# Side-chain review of a minibinder against a Corynebacterium MarR regulator

The starting design is an 89-residue, three-helix minibinder, modelled against a DNA-binding MarR family transcriptional regulator from Corynebacterium.

Target: MAQNSQKSSVEKNEPHTPDELARAIRPFLTKLYVAYFRISQTSDITGPQLSILERLNAAGPMRISQLAQEEGIRMPTASNTLHQLEERNLVARVRDEQDRRGVTVELTDFGREELERVANERTKYVAEMLSTIDPELLSSRERTQGVVDILGALAESYATDNVVS

Starting design: SSDEAFIEELREFFSKVKEKLKKKLEDAEENGGEDDEELIEMLKKVIKMLKKLLKMLKDAQETGNPDMDKIDDAVEDIFPAIHKLEYLM

In silico complex, binder last:
Amino acid sequence: MAQNSQKSSVEKNEPHTPDELARAIRPFLTKLYVAYFRISQTSDITGPQLSILERLNAAGPMRISQLAQEEGIRMPTASNTLHQLEERNLVARVRDEQDRRGVTVELTDFGREELERVANERTKYVAEMLSTIDPELLSSRERTQGVVDILGALAESYATDNVVS
Amino acid sequence: SSDEAFIEELREFFSKVKEKLKKKLEDAEENGGEDDEELIEMLKKVIKMLKKLLKMLKDAQETGNPDMDKIDDAVEDIFPAIHKLEYLM
Repeated sequence: MAQNSQKSSVEKNEPHTPDELARAIRPFLTKLYVAYFRISQTSDITGPQLSILERLNAAGPMRISQLAQEEGIRMPTASNTLHQLEERNLVARVRDEQDRRGVTVELTDFGREELERVANERTKYVAEMLSTIDPELLSSRERTQGVVDILGALAESYATDNVVS
Repeated sequence: SSDEAFIEELREFFSKVKEKLKKKLEDAEENGGEDDEELIEMLKKVIKMLKKLLKMLKDAQETGNPDMDKIDDAVEDIFPAIHKLEYLM
């Protein structure tokens, strides 16, 4: 009896352990991922296509072989996806000045514009979702900045630990 | 409850995904050659995963006592498979 009462009181006043916090937020991550995935299903740019565009935007021109490796796909699959993007004028193949046997791919100006449009659409969707929750949850800039910081740190941790082999 | 609403939402969403993939599988089996072998196998795998998840969701609705951790695990397993599949299509 005293042990249960003492344990309950201490647990209420202490910060979550990583295990406790992970268990508390994991179901919400699943729900949010499903909601966010639905946006990609209504877009004229598929998830794989968007992943490639974002990678080219961040890293600049890339060899197709490097892009395939980083996306975790085989060369024929990468080439086919890039062909689809090229058909839409989102990317262009360029001659590799240092290795004439290699093919390099880069974003076009239109590809950058379309990437921005998709990003803005997804931001708008997330903003709409946020507008439906209890406004009191959003009333403190310090609280909401804390959420941003925690989610950012968590995303970095998962990217490091869950690299697809 | 919010879990009941979420389960229904998942069931509706993944039913639509499954129907899309079944149509793609039929198309690939009718029009595909040896080059579509990996796509066909992956489509069959993901469709099987979706059928299992949908049965789990329907059972949870009928009993009213869902195991949300098990459902979350199944959803987490399906998304990487769908992402890989989308590259093959």

Binder helix 1 lays F6, L10 and F13 along a target helix, from K31 to Q41. Helix 3 runs from the target's R26, across Y33, V34 and F37, to P48 and I73. Helix 2 contributes a salt bridge from E38 to the target's R74.

All structures and binding outcomes here are computed predictions, not measurements. Each candidate is built on and compared with the baseline, the best design so far. Substitutions always refer to the binder.

## 1. L10V+F13Y+E38D+D72Q

With L10V+F13Y+E38D+D72Q, predicted binding holds about level. In helix 1, V10 only grazes the target's V34, while Y13 keeps the phenylalanine's contacts with F37, R38 and Q41. The shorter D38 loses the salt bridge to R74, and Q72 adds P27 to its contact with T30. Gains and losses may cancel, and the baseline stays.

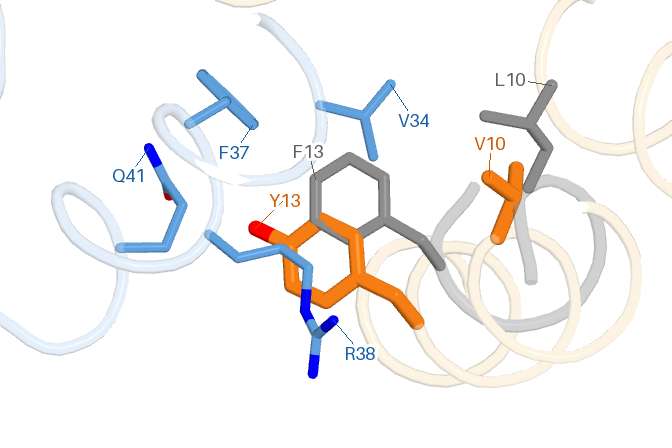
F13Y and L10V beside target V34, F37, R38 and Q41, with old side chains gray, new ones orange and target residues blue. Throughout, dashed lines are the polar contacts of just the one model drawn; the discussion ignores those that don't recur across predictions.

## 2. V75D+E86Y

Taken as a pair, V75D+E86Y appears to disfavor binding in the model. No reliable pose emerges, and the pair is dropped. In baseline helix 3, V75 rests on the target's T30, and E86 hydrogen-bonds to Q41 and touches P48. Burying a charge at 75 or crowding the site at 86 could be responsible.

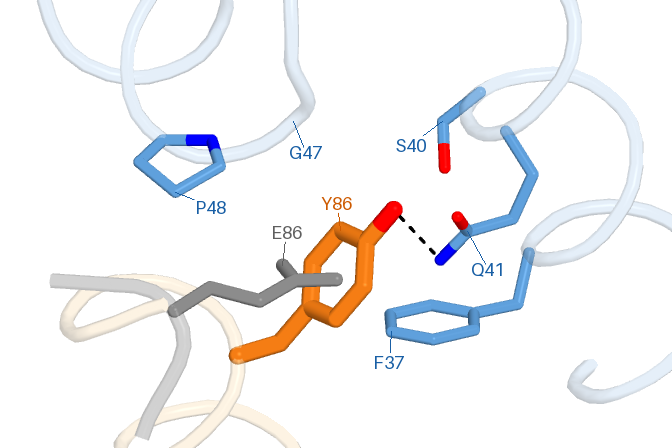
E86Y with target F37, Q41, G47 and P48.

## 3. D3E

For D3E, the prediction is essentially no change in affinity. D3, early in helix 1, only brushes the target's K31, and E3 has no lasting contact, so little seems at stake. Binder E86 also loses its hydrogen bond to Q41 without evident cost. The baseline stands.

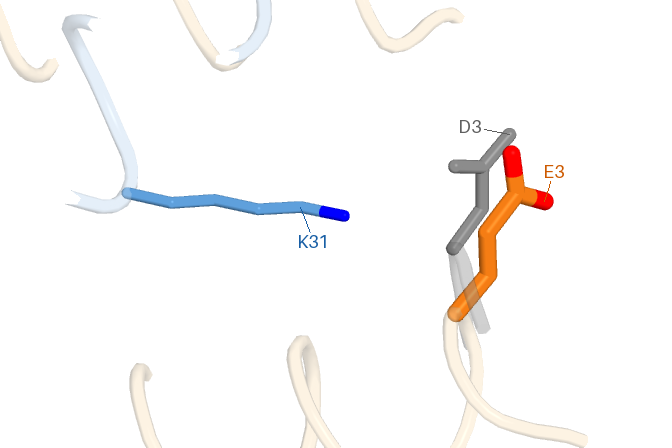
D3E near target K31.

## 4. E9D+E86M

The E9D+E86M candidate is predicted to bind about as strongly as the baseline. D9 preserves helix 1's salt bridge to the target's R38. M86 gives up the Q41 hydrogen bond but lies against T46 and P48, suggesting that a long nonpolar chain can serve here. Neither substitution is kept.

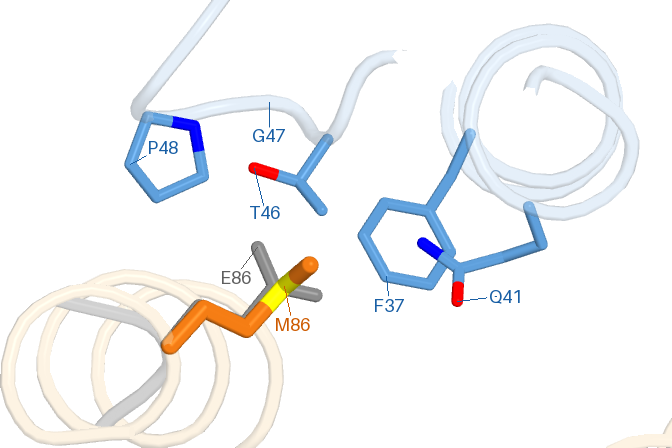
E86M with target Q41, T46 and P48.

## 5. L10A+D72F

L10A+D72F seems to enhance predicted affinity greatly. Aspartate 72 in helix 3 touches only the target's T30, whereas F72 spreads across P27, T30 and K31. A10 gives up the leucine's contact with V34. Elsewhere on the binder, S2 gains a hydrogen bond to K31 and E76 settles against T30.

An aromatic ring plausibly suits the proline ring and the lysine's hydrocarbon stem better than a carboxylate does, although neither substitution is tested alone. Both enter the new baseline.

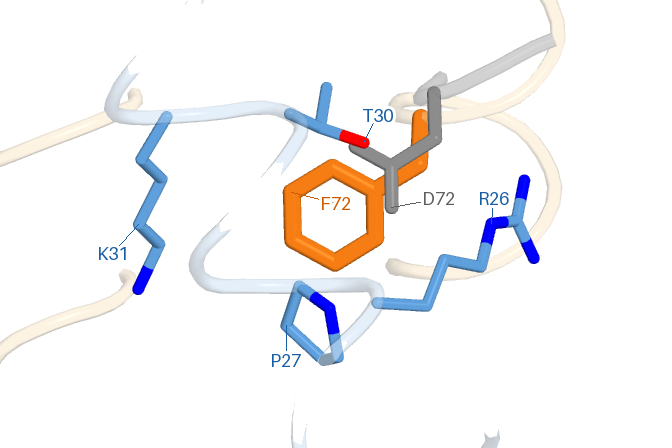
D72F with target R26, P27, T30 and K31.

## 6. Y87A

Applied to this baseline, Y87A is predicted to be roughly neutral for binding. Y87, at the end of helix 3, contacts the target's P48 and I73 and hydrogen-bonds to S51 and E71. Alanine merely skims the area, while binder M89 gains a backbone hydrogen bond to Q84. The tyrosine looks dispensable despite its many contacts, but it stays for now.

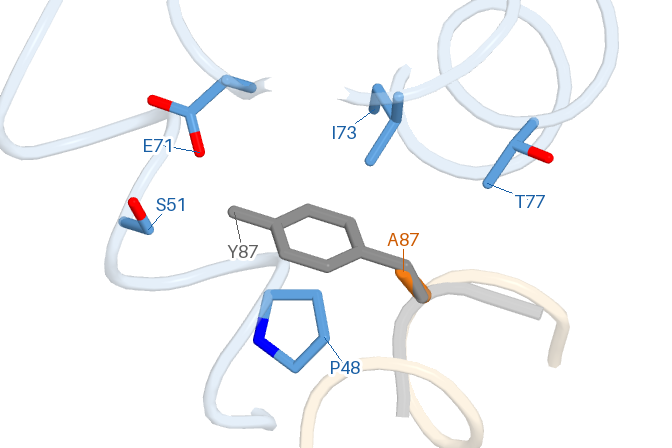
Y87A with target P48, S51, E71 and I73.

## 7. D3Y

With D3Y, predicted binding worsens sharply. In this baseline D3 forms a salt bridge with the target's K31, and tyrosine can only lie against that lysine. The lost charge pairing is a likely cause, and D3 is retained.

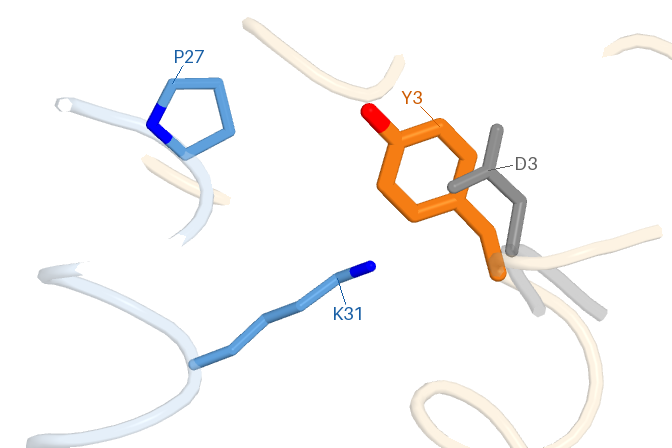
D3Y beside target P27 and K31.

## 8. F79Y+Y87D

Taken together, F79Y+Y87D appears to disfavor binding heavily in the model. The candidate cannot be placed reliably and is discarded. Baseline F79, in helix 3, sits against the target's Y33, V34 and F37, a nonpolar patch that may resent a hydroxyl. D87 might also be repelled by the target's E71. The two effects cannot be separated.

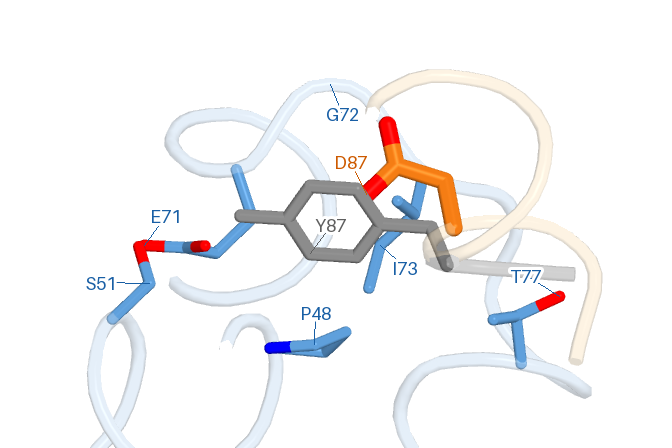
Y87D, laid onto the earlier design's pose, with target P48, S51, E71 and I73.

## 9. D3E+F13L+D73E+F79Y

For D3E+F13L+D73E+F79Y, the prediction is a loss of affinity. E3 loses the salt bridge to the target's K31, and E73 loses the one to R26, suggesting that reach matters as well as charge. Y79 keeps Y33 and F37 but leaves V34, while L13 still meets F37, R38 and Q41. New contacts from binder F14, V17 and H83 evidently do not compensate. No single substitution can be blamed, and the baseline is unchanged.

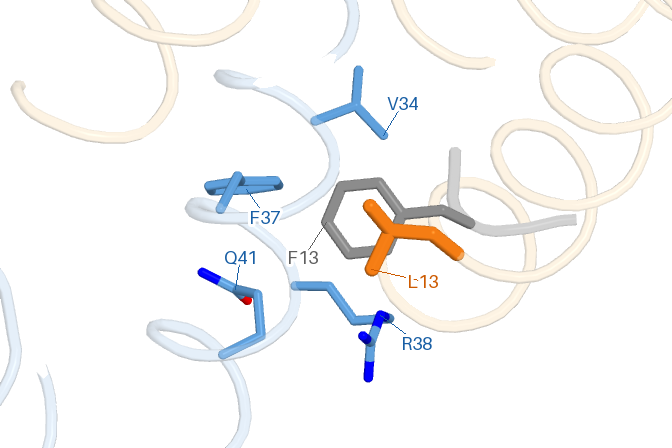
F13L with target V34, F37, R38 and Q41.

## 10. D3S+E86R

The D3S+E86R candidate is predicted to bind far more weakly than the baseline. It yields no dependable pose and is set aside. Serine removes the charge that pairs with the target's K31, and arginine puts a bulky cation where glutamate meets Q41 and P48. Either could be costly.

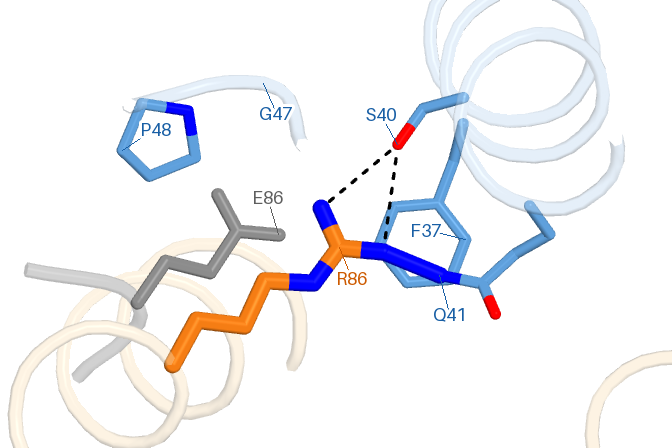
E86R with target F37, Q41, G47 and P48.

## 11. E38Q+E86T

E38Q+E86T seems to diminish predicted affinity. Neutral Q38 loses the salt bridge to the target's R74, and T86 keeps P48 but loses the Q41 hydrogen bond. Each of those interactions disappears in an earlier neutral candidate, so their combined loss, or threonine's short, branched shape, may be what matters. The baseline stays.

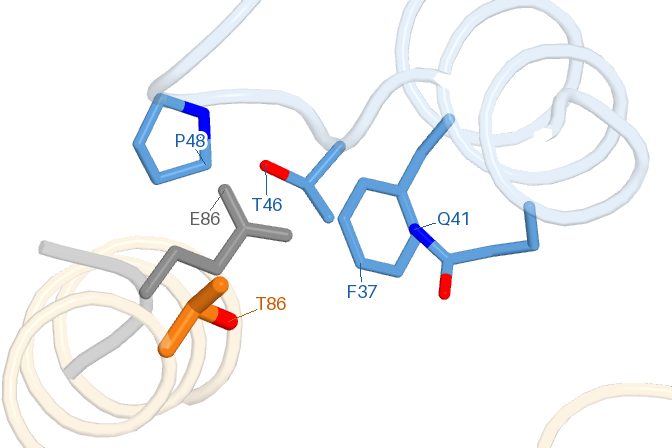
E86T with target Q41, T46 and P48.

## 12. F13L

Applied alone, F13L is predicted to benefit binding. Leucine keeps the target's F37 and R38 but no longer reaches Q41. Binder E9 gains a backbone hydrogen bond to R38, while E86 loses its bond to Q41. The smaller side chain may let helix 1 seat more comfortably, though the contacts do not establish this.

L13 joins the baseline. The loss in candidate 9 therefore probably comes from its other substitutions.

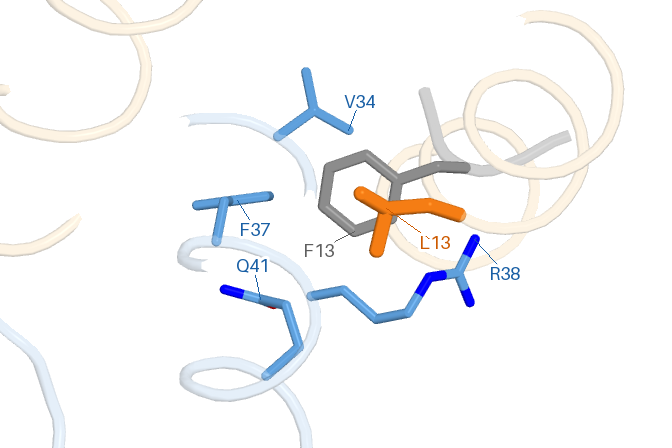
F13L beside target V34, F37, R38 and Q41.

## 13. F6I

With F6I, predicted binding worsens markedly. F6 in helix 1 spans the target's K31 and V34, but isoleucine reaches only K31. Binder D3 also loses its salt bridge, F72 its contact with K31, and E76 its packing against T30, although H83 gains P48. The ring appears to organize this end of the interface, and F6 stays.

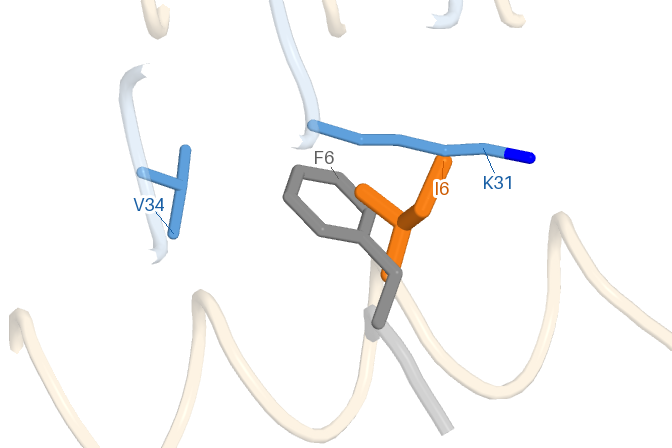
F6I with target K31 and V34.

## 14. L13I

Taken on its own, L13I appears about binding-neutral in the model. Isoleucine meets the target's F37 and R38 just as leucine does, so the site seems to accept either branching pattern. L13 remains in the baseline.

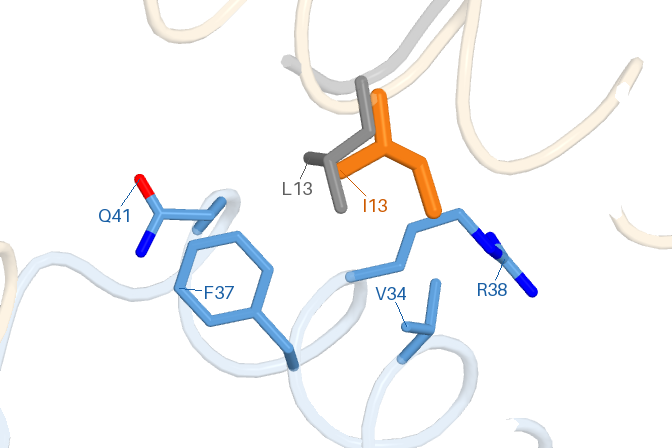
L13I with target V34, F37, R38 and Q41.

## 15. I78L+H83Y+K84E+Y87K

For I78L+H83Y+K84E+Y87K, the prediction is a gain of affinity. Within helix 3, positions 78 and 84 have no stable target contact before or after. Y83 trades the histidine's hydrogen bond to the target's Y33 for packing against G47 and P48. K87 keeps P48 and I73 but gives up T77 and the hydrogen bond to E71.

Binder E86 now touches T46 and hydrogen-bonds to the G47 backbone, and E38 forms a salt bridge with R74. A closer fit around P48 may explain the gain, but no substitution is isolated. All four enter the baseline.

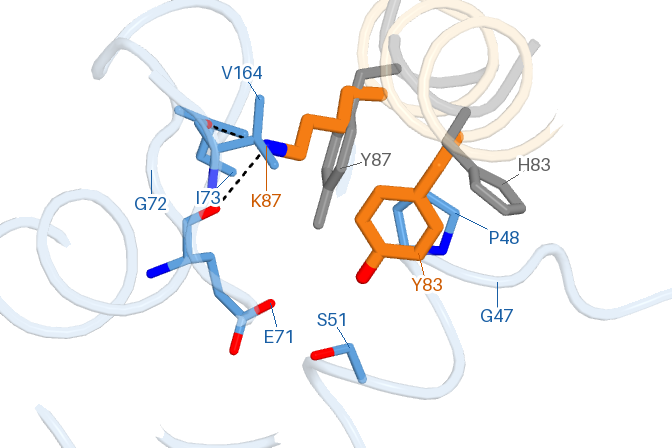
Y87K and H83Y with target G47, P48, E71 and I73.

## 16. E86S+M89L

The E86S+M89L candidate is predicted to bind more weakly than the baseline. Serine keeps the target's P48 but loses T46 and the G47 backbone bond, and binder Y83 slips off G47. In the binder's tail, L89 loses the backbone hydrogen bond to Q84. Shortening residue 86 is a plausible but unisolated cause, and neither substitution is kept.

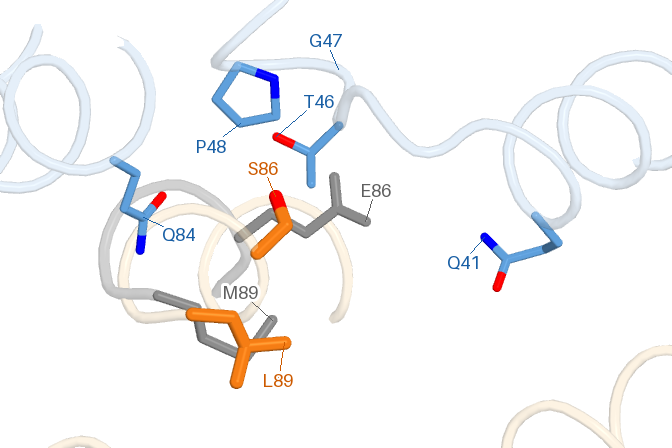
E86S and M89L with target T46, G47, P48 and Q84.

## The resulting design and what the target favors

Candidate 15 is the best overall, carrying L10A+F13L+D72F+I78L+H83Y+K84E+Y87K. It is predicted to bind far better than the start, with a confidently modelled interface.

Final design: SSDEAFIEEARELFSKVKEKLKKKLEDAEENGGEDDEELIEMLKKVIKMLKKLLKMLKDAQETGNPDMDKIFDAVEDLFPAIYELEKLM

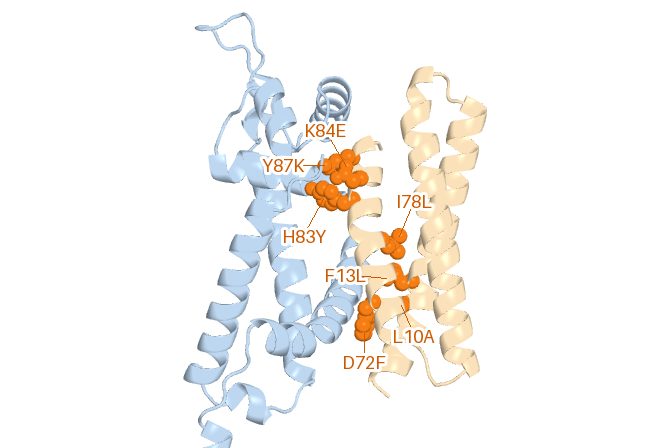
The whole final complex, with the target pale blue, the binder pale orange and side chains that differ from the start as orange spheres.

The predictions favor nonpolar coverage of the target helix from P27 to F37. Binder F6 spans K31 and V34, F72 (introduced with A10) covers P27, T30 and K31, and F79 meets Y33, V34 and F37. Position 13 prefers leucine or isoleucine against F37 and R38, with F14, V17 and I82 also surrounding F37.

Acidic residues suit the target's basic side chains: D3 pairs with K31, D73 and E76 with R26, and E38 with R74. Near the target's P48, the models favor Y83 and a long side chain at 86, either glutamate or, in an earlier baseline, methionine. Position 87 is more forgiving, accepting tyrosine, alanine or lysine.

The clearest predicted liabilities are isoleucine at 6 and tyrosine at 3, each tested alone. Tyrosine at 79, aspartate at 75 or 87, glutamate at 73, glutamine at 38, leucine at 89, and serine, threonine, arginine or tyrosine at 86 appear only in losing combinations, so the case for avoiding them is less certain.